# Designing a minibinder against a glutamyl-tRNA reductase domain protein

The target is a bacterial tetrapyrrole biosynthesis glutamyl-tRNA reductase dimerisation domain-containing protein.

Target sequence: MTAIQVLQSSAEELQRRAEEHRRLIAAAIDGGDVKGVLDVCGFLDCPHRRRLRETLVEAIAVLEETRRAFKSKQLEVLRKKLIGVLAENA

Starting binder: SAKAAMKELLAMQPEMLEEAREIVERAGGDIEESKRELDQLQRDRNAEVARRFAGVKFTPEERERFDVINDHMWAFIKELLMDHARAIRAANQ

Here is the predicted structure of the unmutated complex.
Amino acid sequence: MTAIQVLQSSAEELQRRAEEHRRLIAAAIDGGDVKGVLDVCGFLDCPHRRRLRETLVEAIAVLEETRRAFKSKQLEVLRKKLIGVLAENA
Amino acid sequence: SAKAAMKELLAMQPEMLEEAREIVERAGGDIEESKRELDQLQRDRNAEVARRFAGVKFTPEERERFDVINDHMWAFIKELLMDHARAIRAANQ
């Protein structure tokens, strides 16, 4: 397959996927169903799930940094809880 | 209305997709450049979205739904275009 043919094939595929994706989201919007949008996200590696994961990672990093300032049982419990949530939702 | 705003946001996707495609094709298969440029495009377009929909009254739930749709739309665009970037890279090798 030539470079031009590869670009054309890839562009056609992304257009098909984009059109299907827009149709699914439009249906979820029309249904007024927040869970419907989350279901689409679950099938398509949802950015909401990714954002939550990234936020959890960032929070854990902040908790690790605070250990240099002081130790706290409450902060250690929270850190372990967040790590567990991240592991369950990986 | 919030539903009308969400539909208007979704209607912007074809233009955003075309801009993203132009960026990736200009990068010529450079994966790191493609990532940087797509992230920048997302930031620029999110600023435009904030301005365009600034007058819309959202409940907190409606605000969350709007943001989820926007974030999901961009994650999907970037995933598609990174696939395209990799196809270009493979074709150039």

All structures and binding effects described here come from computation rather than measurement.

## 1. L80R + H84A

What happens when L80R + H84A adds a charge and removes a ring on binder helix 3?

Result: Predicted binding is essentially unchanged, and the starting design remains the incumbent. R80 sits near the like-charged target R17, and A84 loses histidine's hydrogen bond to target S10. The binder shifts and gains contacts with target Q15 and L7, which may compensate.

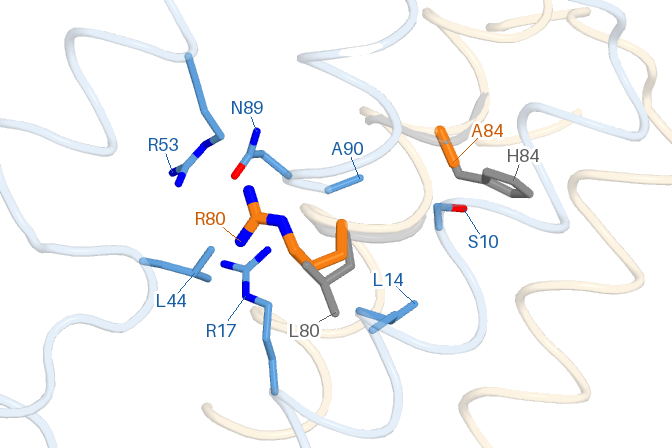
L80R + H84A, with the old binder overlaid on the new pose: old side chains gray, new ones orange, and target residues, including S10, L14 and R17, blue. Only one of the repeated predictions is pictured each time, with dashes for its possible hydrogen bonds; only those that persist from model to model count as bonds in the text.

## 2. L10Y + H72F

How does the binder fare with larger rings on helices 1 and 3, L10Y + H72F?

Result: This mutant is expected to reduce affinity. In the incumbent, L10 rests against target R22, I25 and A26, while H72 hydrogen-bonds to target H21. Tyrosine may crowd its site and phenylalanine cannot make that bond, but no reliable binding arrangement emerges to support either explanation.

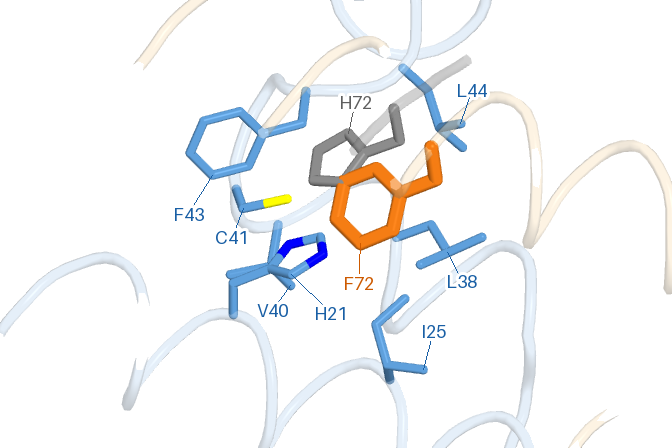
H72F beside target H21, I25 and L38.

## 3. R65N + H84T

What do smaller polar residues, R65N + H84T, do on helix 3?

Result: Predicted binding stays about the same. N65 gains packing against target V34, while T84 loses the hydrogen bond to target S10 and only grazes that region. Gain and loss may cancel.

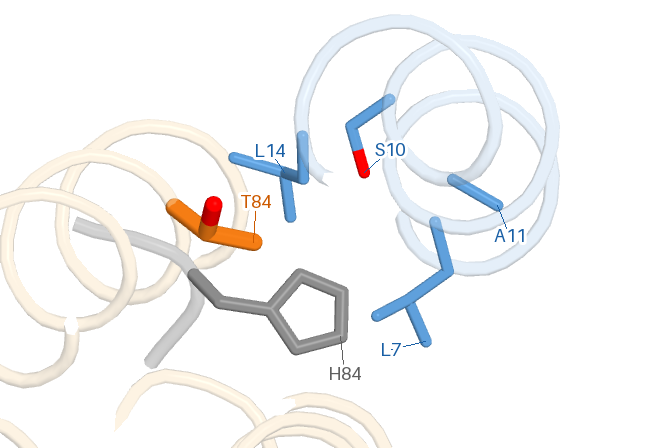
H84T among target L7, S10, A11 and L14.

## 4. I69V + L80Y

What if I69V + L80Y shrinks one helix 3 side chain and enlarges another?

Result: Predicted binding is reduced. Binder I69 normally contacts target I29, and L80 lies against target L14, R17 and A18. Either fit could be disturbed, but the mutant cannot be placed reliably.

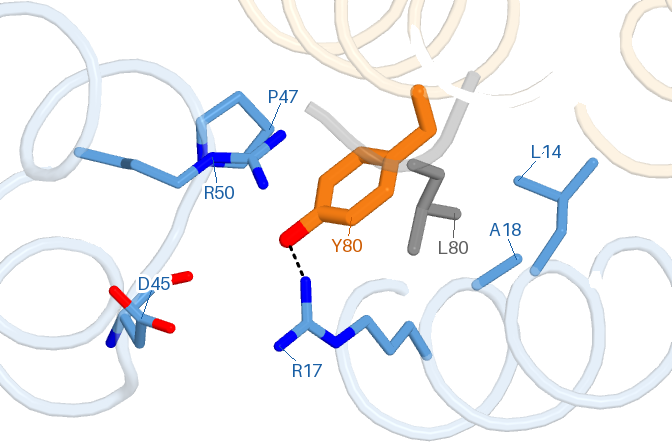
L80Y near target L14, R17 and A18.

## 5. R65L + I69V

How does that valine behave with a different helix 3 partner, in R65L + I69V?

Result: Expected affinity barely moves. L65 settles against target V34 and K35, while V69 loses the packing on target I29. Valine's acceptance here casts suspicion on L80Y in the previous mutant, although L65 could be masking a cost.

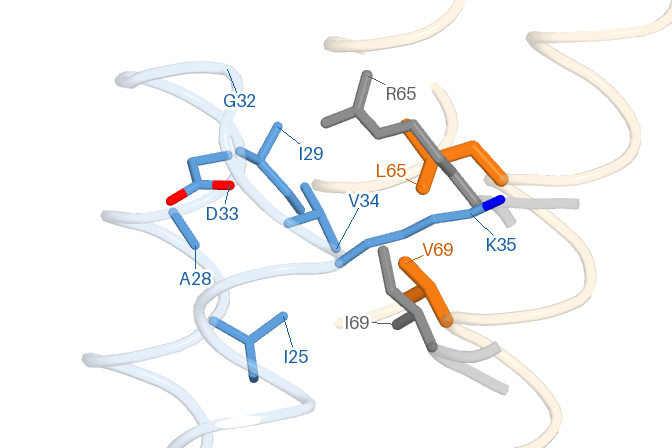
R65L + I69V beside target I29, V34 and K35.

## 6. V68L + E79Y

What follows from V68L + E79Y, which lengthens a hydrophobic side chain and replaces an acid on helix 3?

Result: Predicted binding is improved, and this mutant becomes the incumbent. V68 has no persistent contact, whereas leucine reaches target K35 and L38. Position 79 only brushes target R17 before and after, so leucine's added nonpolar contact is the likelier cause.

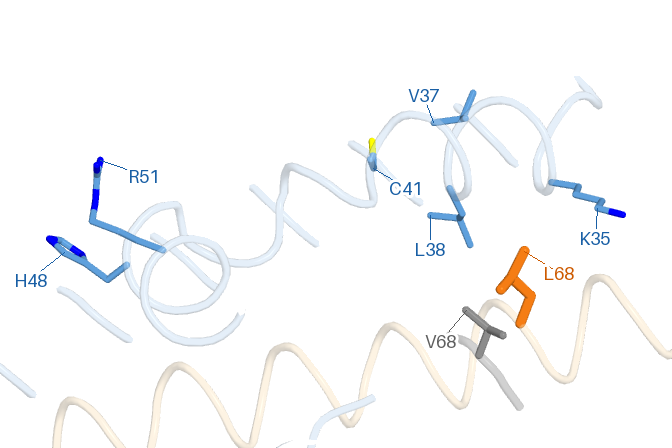
V68L near target K35 and L38.

## 7. K7M + P14E

On helix 1, what comes of removing a positive charge and adding a negative one with K7M + P14E?

Result: The pair is expected to reduce affinity. M7 lies against target A26 and I29 but cannot keep lysine's salt bridge to target D30. Target R22 also loses its contacts with binder positions 13 and 14. Either loss could matter.

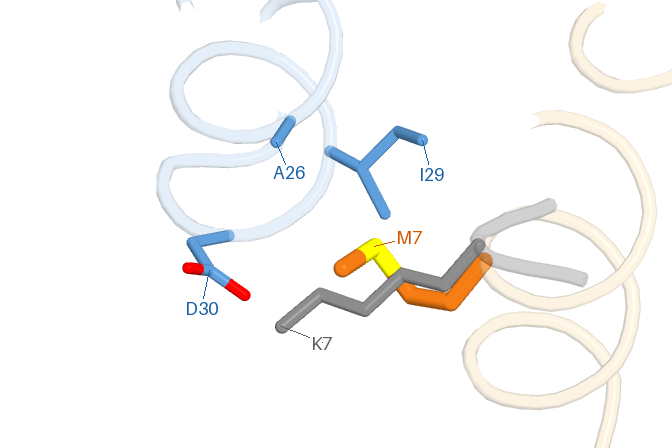
K7M beside target A26, I29 and D30.

## 8. A5E + Y79E

What if A5E + Y79E adds a glutamate to helix 1 and restores one to helix 3?

Result: Predicted binding is about unchanged, so the incumbent keeps Y79. Position 5 has no stable target contact either way, and position 79 still only skims target R17. This supports V68L as the source of the earlier gain.

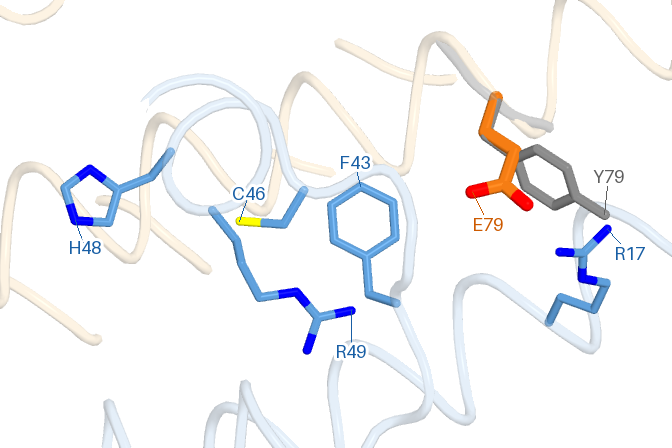
Y79E near target R17 and F43.

## 9. K3L + K7I

How does the binder respond when K3L + K7I makes two helix 1 lysines hydrophobic?

Result: Predicted binding is sharply reduced. Both lysines lie against target I29, with K3 hydrogen-bonding to the backbone of target D30 and K7 pairing with its charge. Their replacements lose both polar links and nearly all the packing, probably loosening this end of the helix.

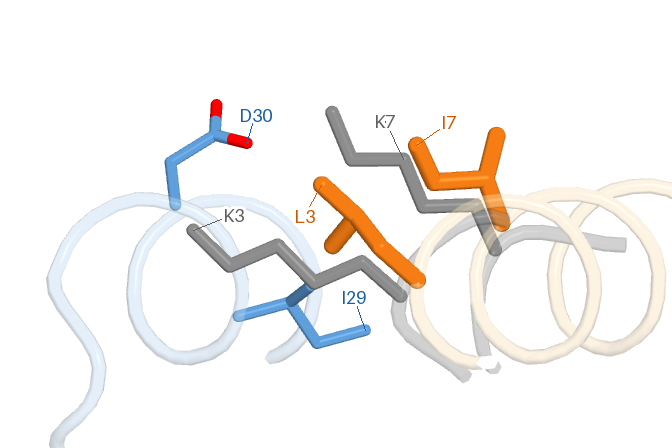
K3L + K7I beside target I29 and D30.

## 10. K3L + Y79E

What happens with K3L + Y79E, which leaves binder K7 in place?

Result: Expected affinity is reduced. L3 still touches target I29 but loses the backbone hydrogen bond, while E79 meets target F43. Since Y79E is tolerated in mutant 8, K3L is the likelier cost.

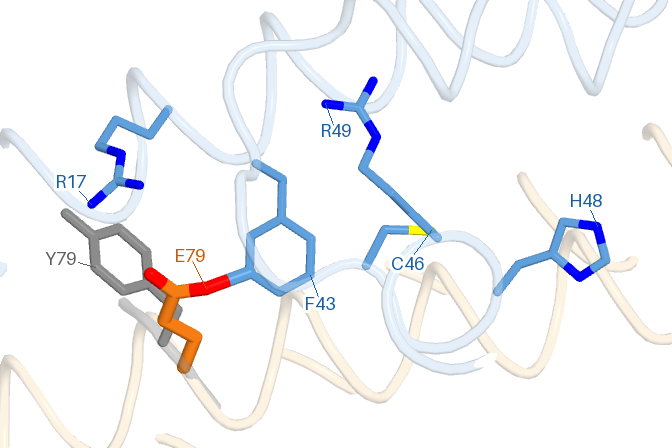
Y79E with target R17, F43 and H48.

## 11. Y79I + L81Y

What does Y79I + L81Y do by moving a tyrosine along helix 3?

Result: It is expected to reduce affinity greatly. I79 makes no lasting contact, and Y81 meets target L14, as leucine does. However, binder L17 loses target L14, and binder Q13 loses its hydrogen bond to target R22. The larger ring at 81 may disturb neighbouring packing, though neither substitution is tested alone.

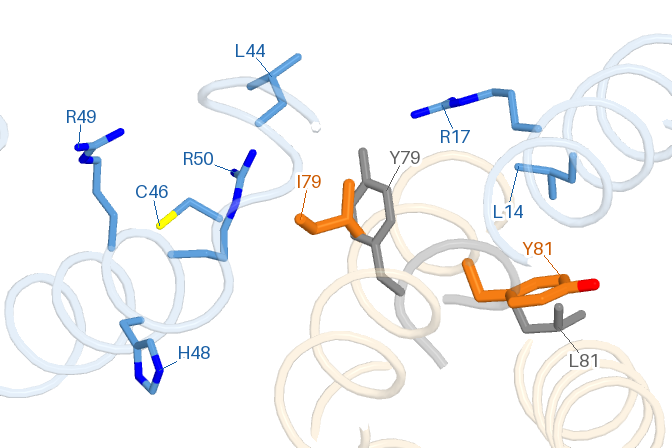
Y79I + L81Y near target L14 and R17.

## 12. L10Y + E64L

What about L10Y + E64L, adding a ring to helix 1 and removing an acid from helix 3?

Result: Predicted binding is greatly reduced, and no dependable model of the complex emerges. E64 has no regular target partner in the incumbent, whereas L10 nestles among target R22, I25 and A26. Both mutants carrying L10Y fare poorly, suggesting that tyrosine fits this patch badly.

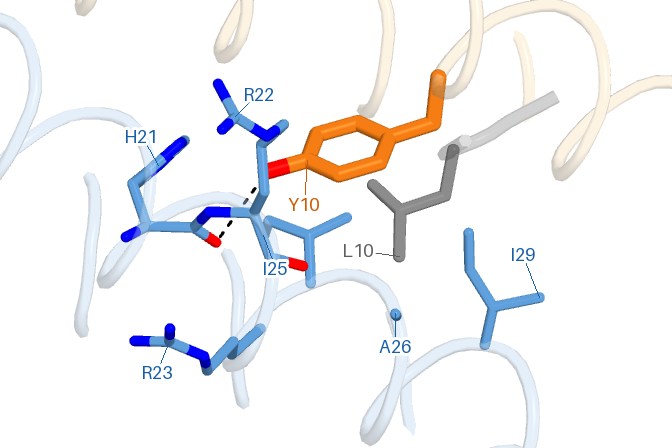
L10Y among target R22, I25 and A26.

## 13. R21Q + H72N

How do neutral amides on helices 1 and 3, R21Q + H72N, affect the binder?

Result: They are expected to enhance affinity, and both join the incumbent. Binder Q21 hydrogen-bonds to target Q15, which arginine only grazes. N72 gives up some of histidine's packing but keeps the hydrogen bond to target H21 and the contact with target L38. The new bond plausibly helps, though the two contributions cannot be separated.

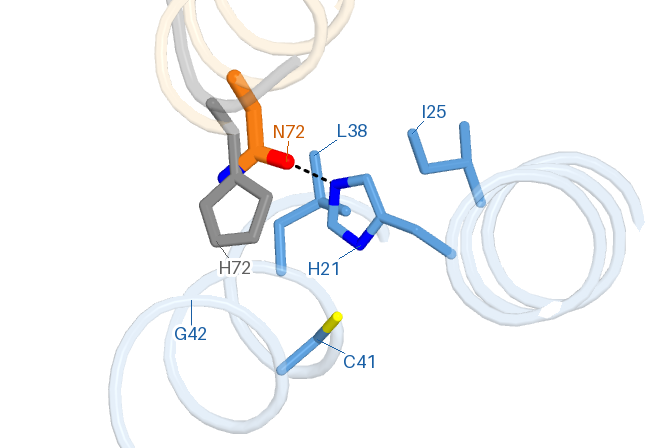
H72N beside target H21, L38 and C41.

## 14. Q13S + R65D

What if Q13S + R65D shortens a helix 1 side chain and reverses a helix 3 charge?

Result: Predicted binding is improved, giving a new incumbent. D65 keeps the contact with target V34 and adds a salt bridge to target K35, which binder E64 now also lies against. S13 loses a backbone hydrogen bond to target A18 but retains the bond to target R22. Matching the lysine's charge is a plausible source of the gain.

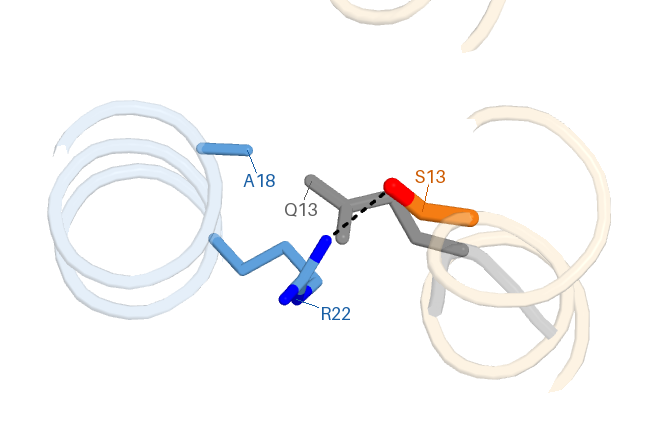
Q13S with target A18 and R22.

## 15. K3A + S13D

What comes of making helix 1 more negative with K3A + S13D?

Result: Expected affinity is about the same. D13 turns the hydrogen bond with target R22 into a salt bridge, while A3 scarcely reaches target I29. K3 already lacks its backbone hydrogen bond in this incumbent, which may make it easier to replace.

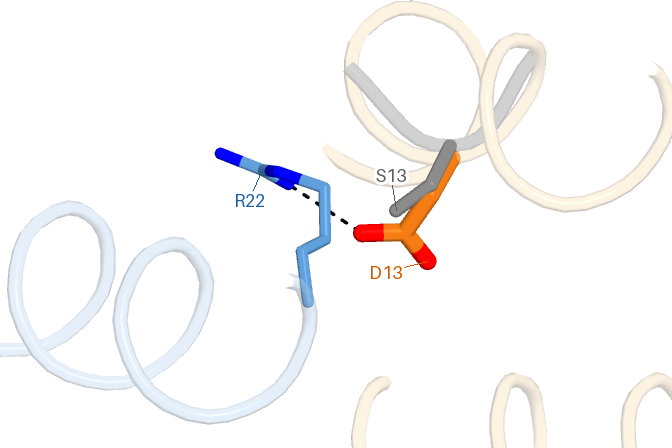
S13D beside target R22.

## 16. K7R + I88K

How do basic replacements near both ends of the binder, K7R + I88K, perform?

Result: Predicted binding holds level. R7 loses packing on target I29 but preserves the salt bridge to target D30, consistent with charge mattering most there. K88 touches target L7 as isoleucine does, presumably through its hydrocarbon stem.

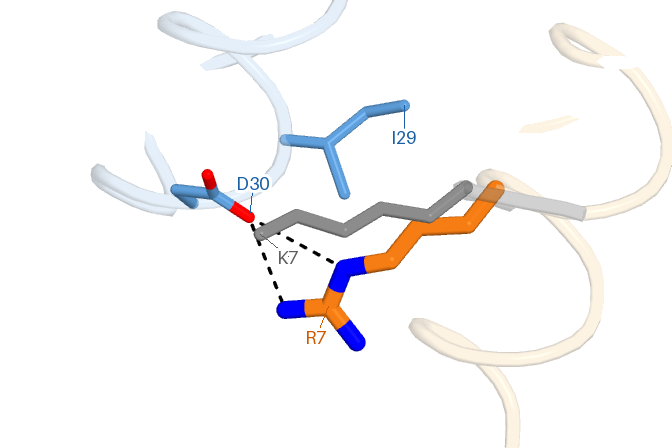
K7R beside target I29 and D30.

## 17. M6L + D65F

What happens when M6L + D65F puts leucine on helix 1 and an aromatic ring on helix 3?

Result: Predicted binding is strongly reduced. L6 keeps methionine's contact with target I29. F65 spreads over target I29, V34 and V37, but the binder shifts, and both its positions 64 and 65 lose salt bridges to target K35. Broader packing apparently cannot replace that charge pairing.

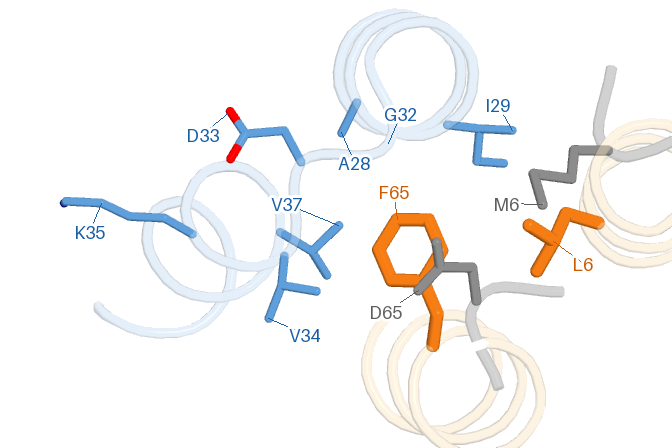
M6L + D65F near target I29, V34, K35 and V37.

## 18. K3Y + F76Y

What do tyrosines on helices 1 and 3, K3Y + F76Y, bring?

Result: There is little change in predicted binding. Y3 stays against target I29 and hydrogen-bonds to target D30. Y76 keeps phenylalanine's partners, target R17, H21 and F43, so the site seems to accept either ring.

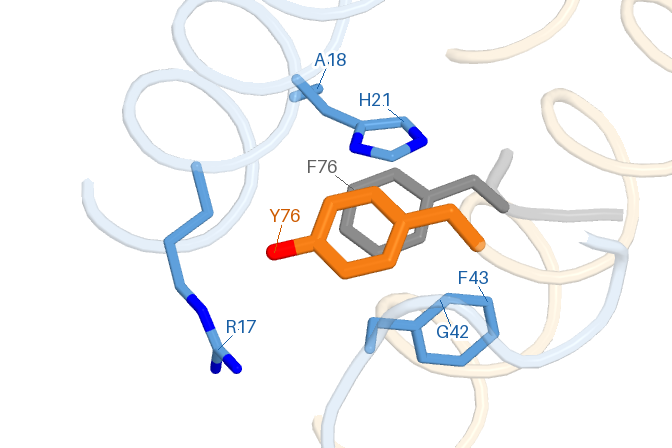
F76Y among target R17, H21 and F43.

## 19. E64W + Y79L

How does helix 3 take E64W + Y79L, which adds one aromatic side chain and removes another?

Result: Predicted binding is effectively unchanged, and the incumbent stays. W64 lies against target K35 without a salt bridge, but binder E61 forms one instead, perhaps compensating. L79 gives up the contact with target P47.

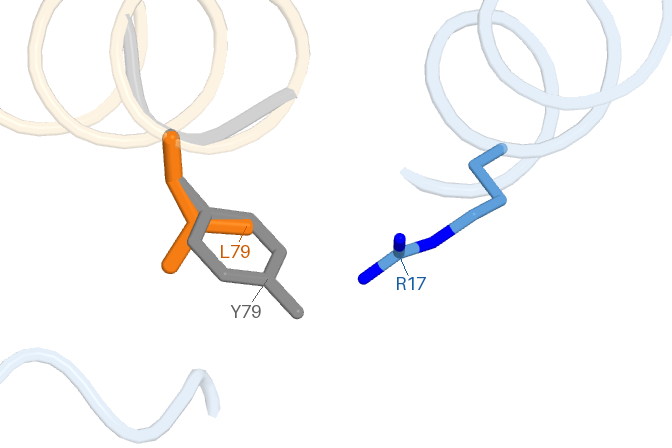
Y79L near target R17, with the old binder overlaid on the new pose.

## What this target wants from a binder

The best design is mutant 14, carrying Q13S + R21Q + R65D + V68L + H72N + E79Y. Its predicted binding is greatly improved over the start, and its interface is modelled with confidence.

Final binder: SAKAAMKELLAMSPEMLEEAQEIVERAGGDIEESKRELDQLQRDRNAEVARRFAGVKFTPEEREDFDLINDNMWAFIKYLLMDHARAIRAANQ

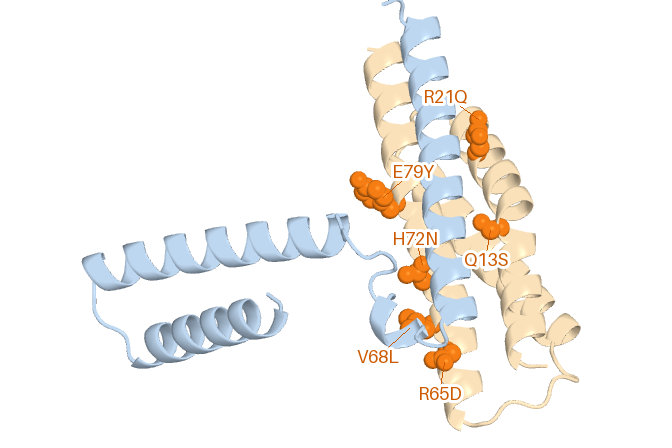
The final complex, with the target pale blue, the binder pale orange and side chains that differ from the start as orange spheres.

On binder helix 1, the predictions favor a positive residue at 7 for target D30, leucine at 10 against target R22, I25 and A26, and polar side chains at 13 and 21 for target R22 and Q15.

On helix 3, they favor acids around position 65 for target K35, a hydrophobic residue at 68 long enough to reach target L38, and a hydrogen-bonding residue at 72 for target H21. The best design also retains an aromatic ring at 76 and leucines at 80 and 81, the latter pair against target L14. Binder positions 79, 84 and 88 appear more permissive.

The predictions argue against tyrosine at 10, hydrophobic replacements at 7 and phenylalanine at 65, and more tentatively against leucine at 3 and tyrosine at 80 or 81. Because the substitutions come in pairs, these preferences remain inferences, but together they favor adding packing only where the charge pairs with target D30 and K35 survive.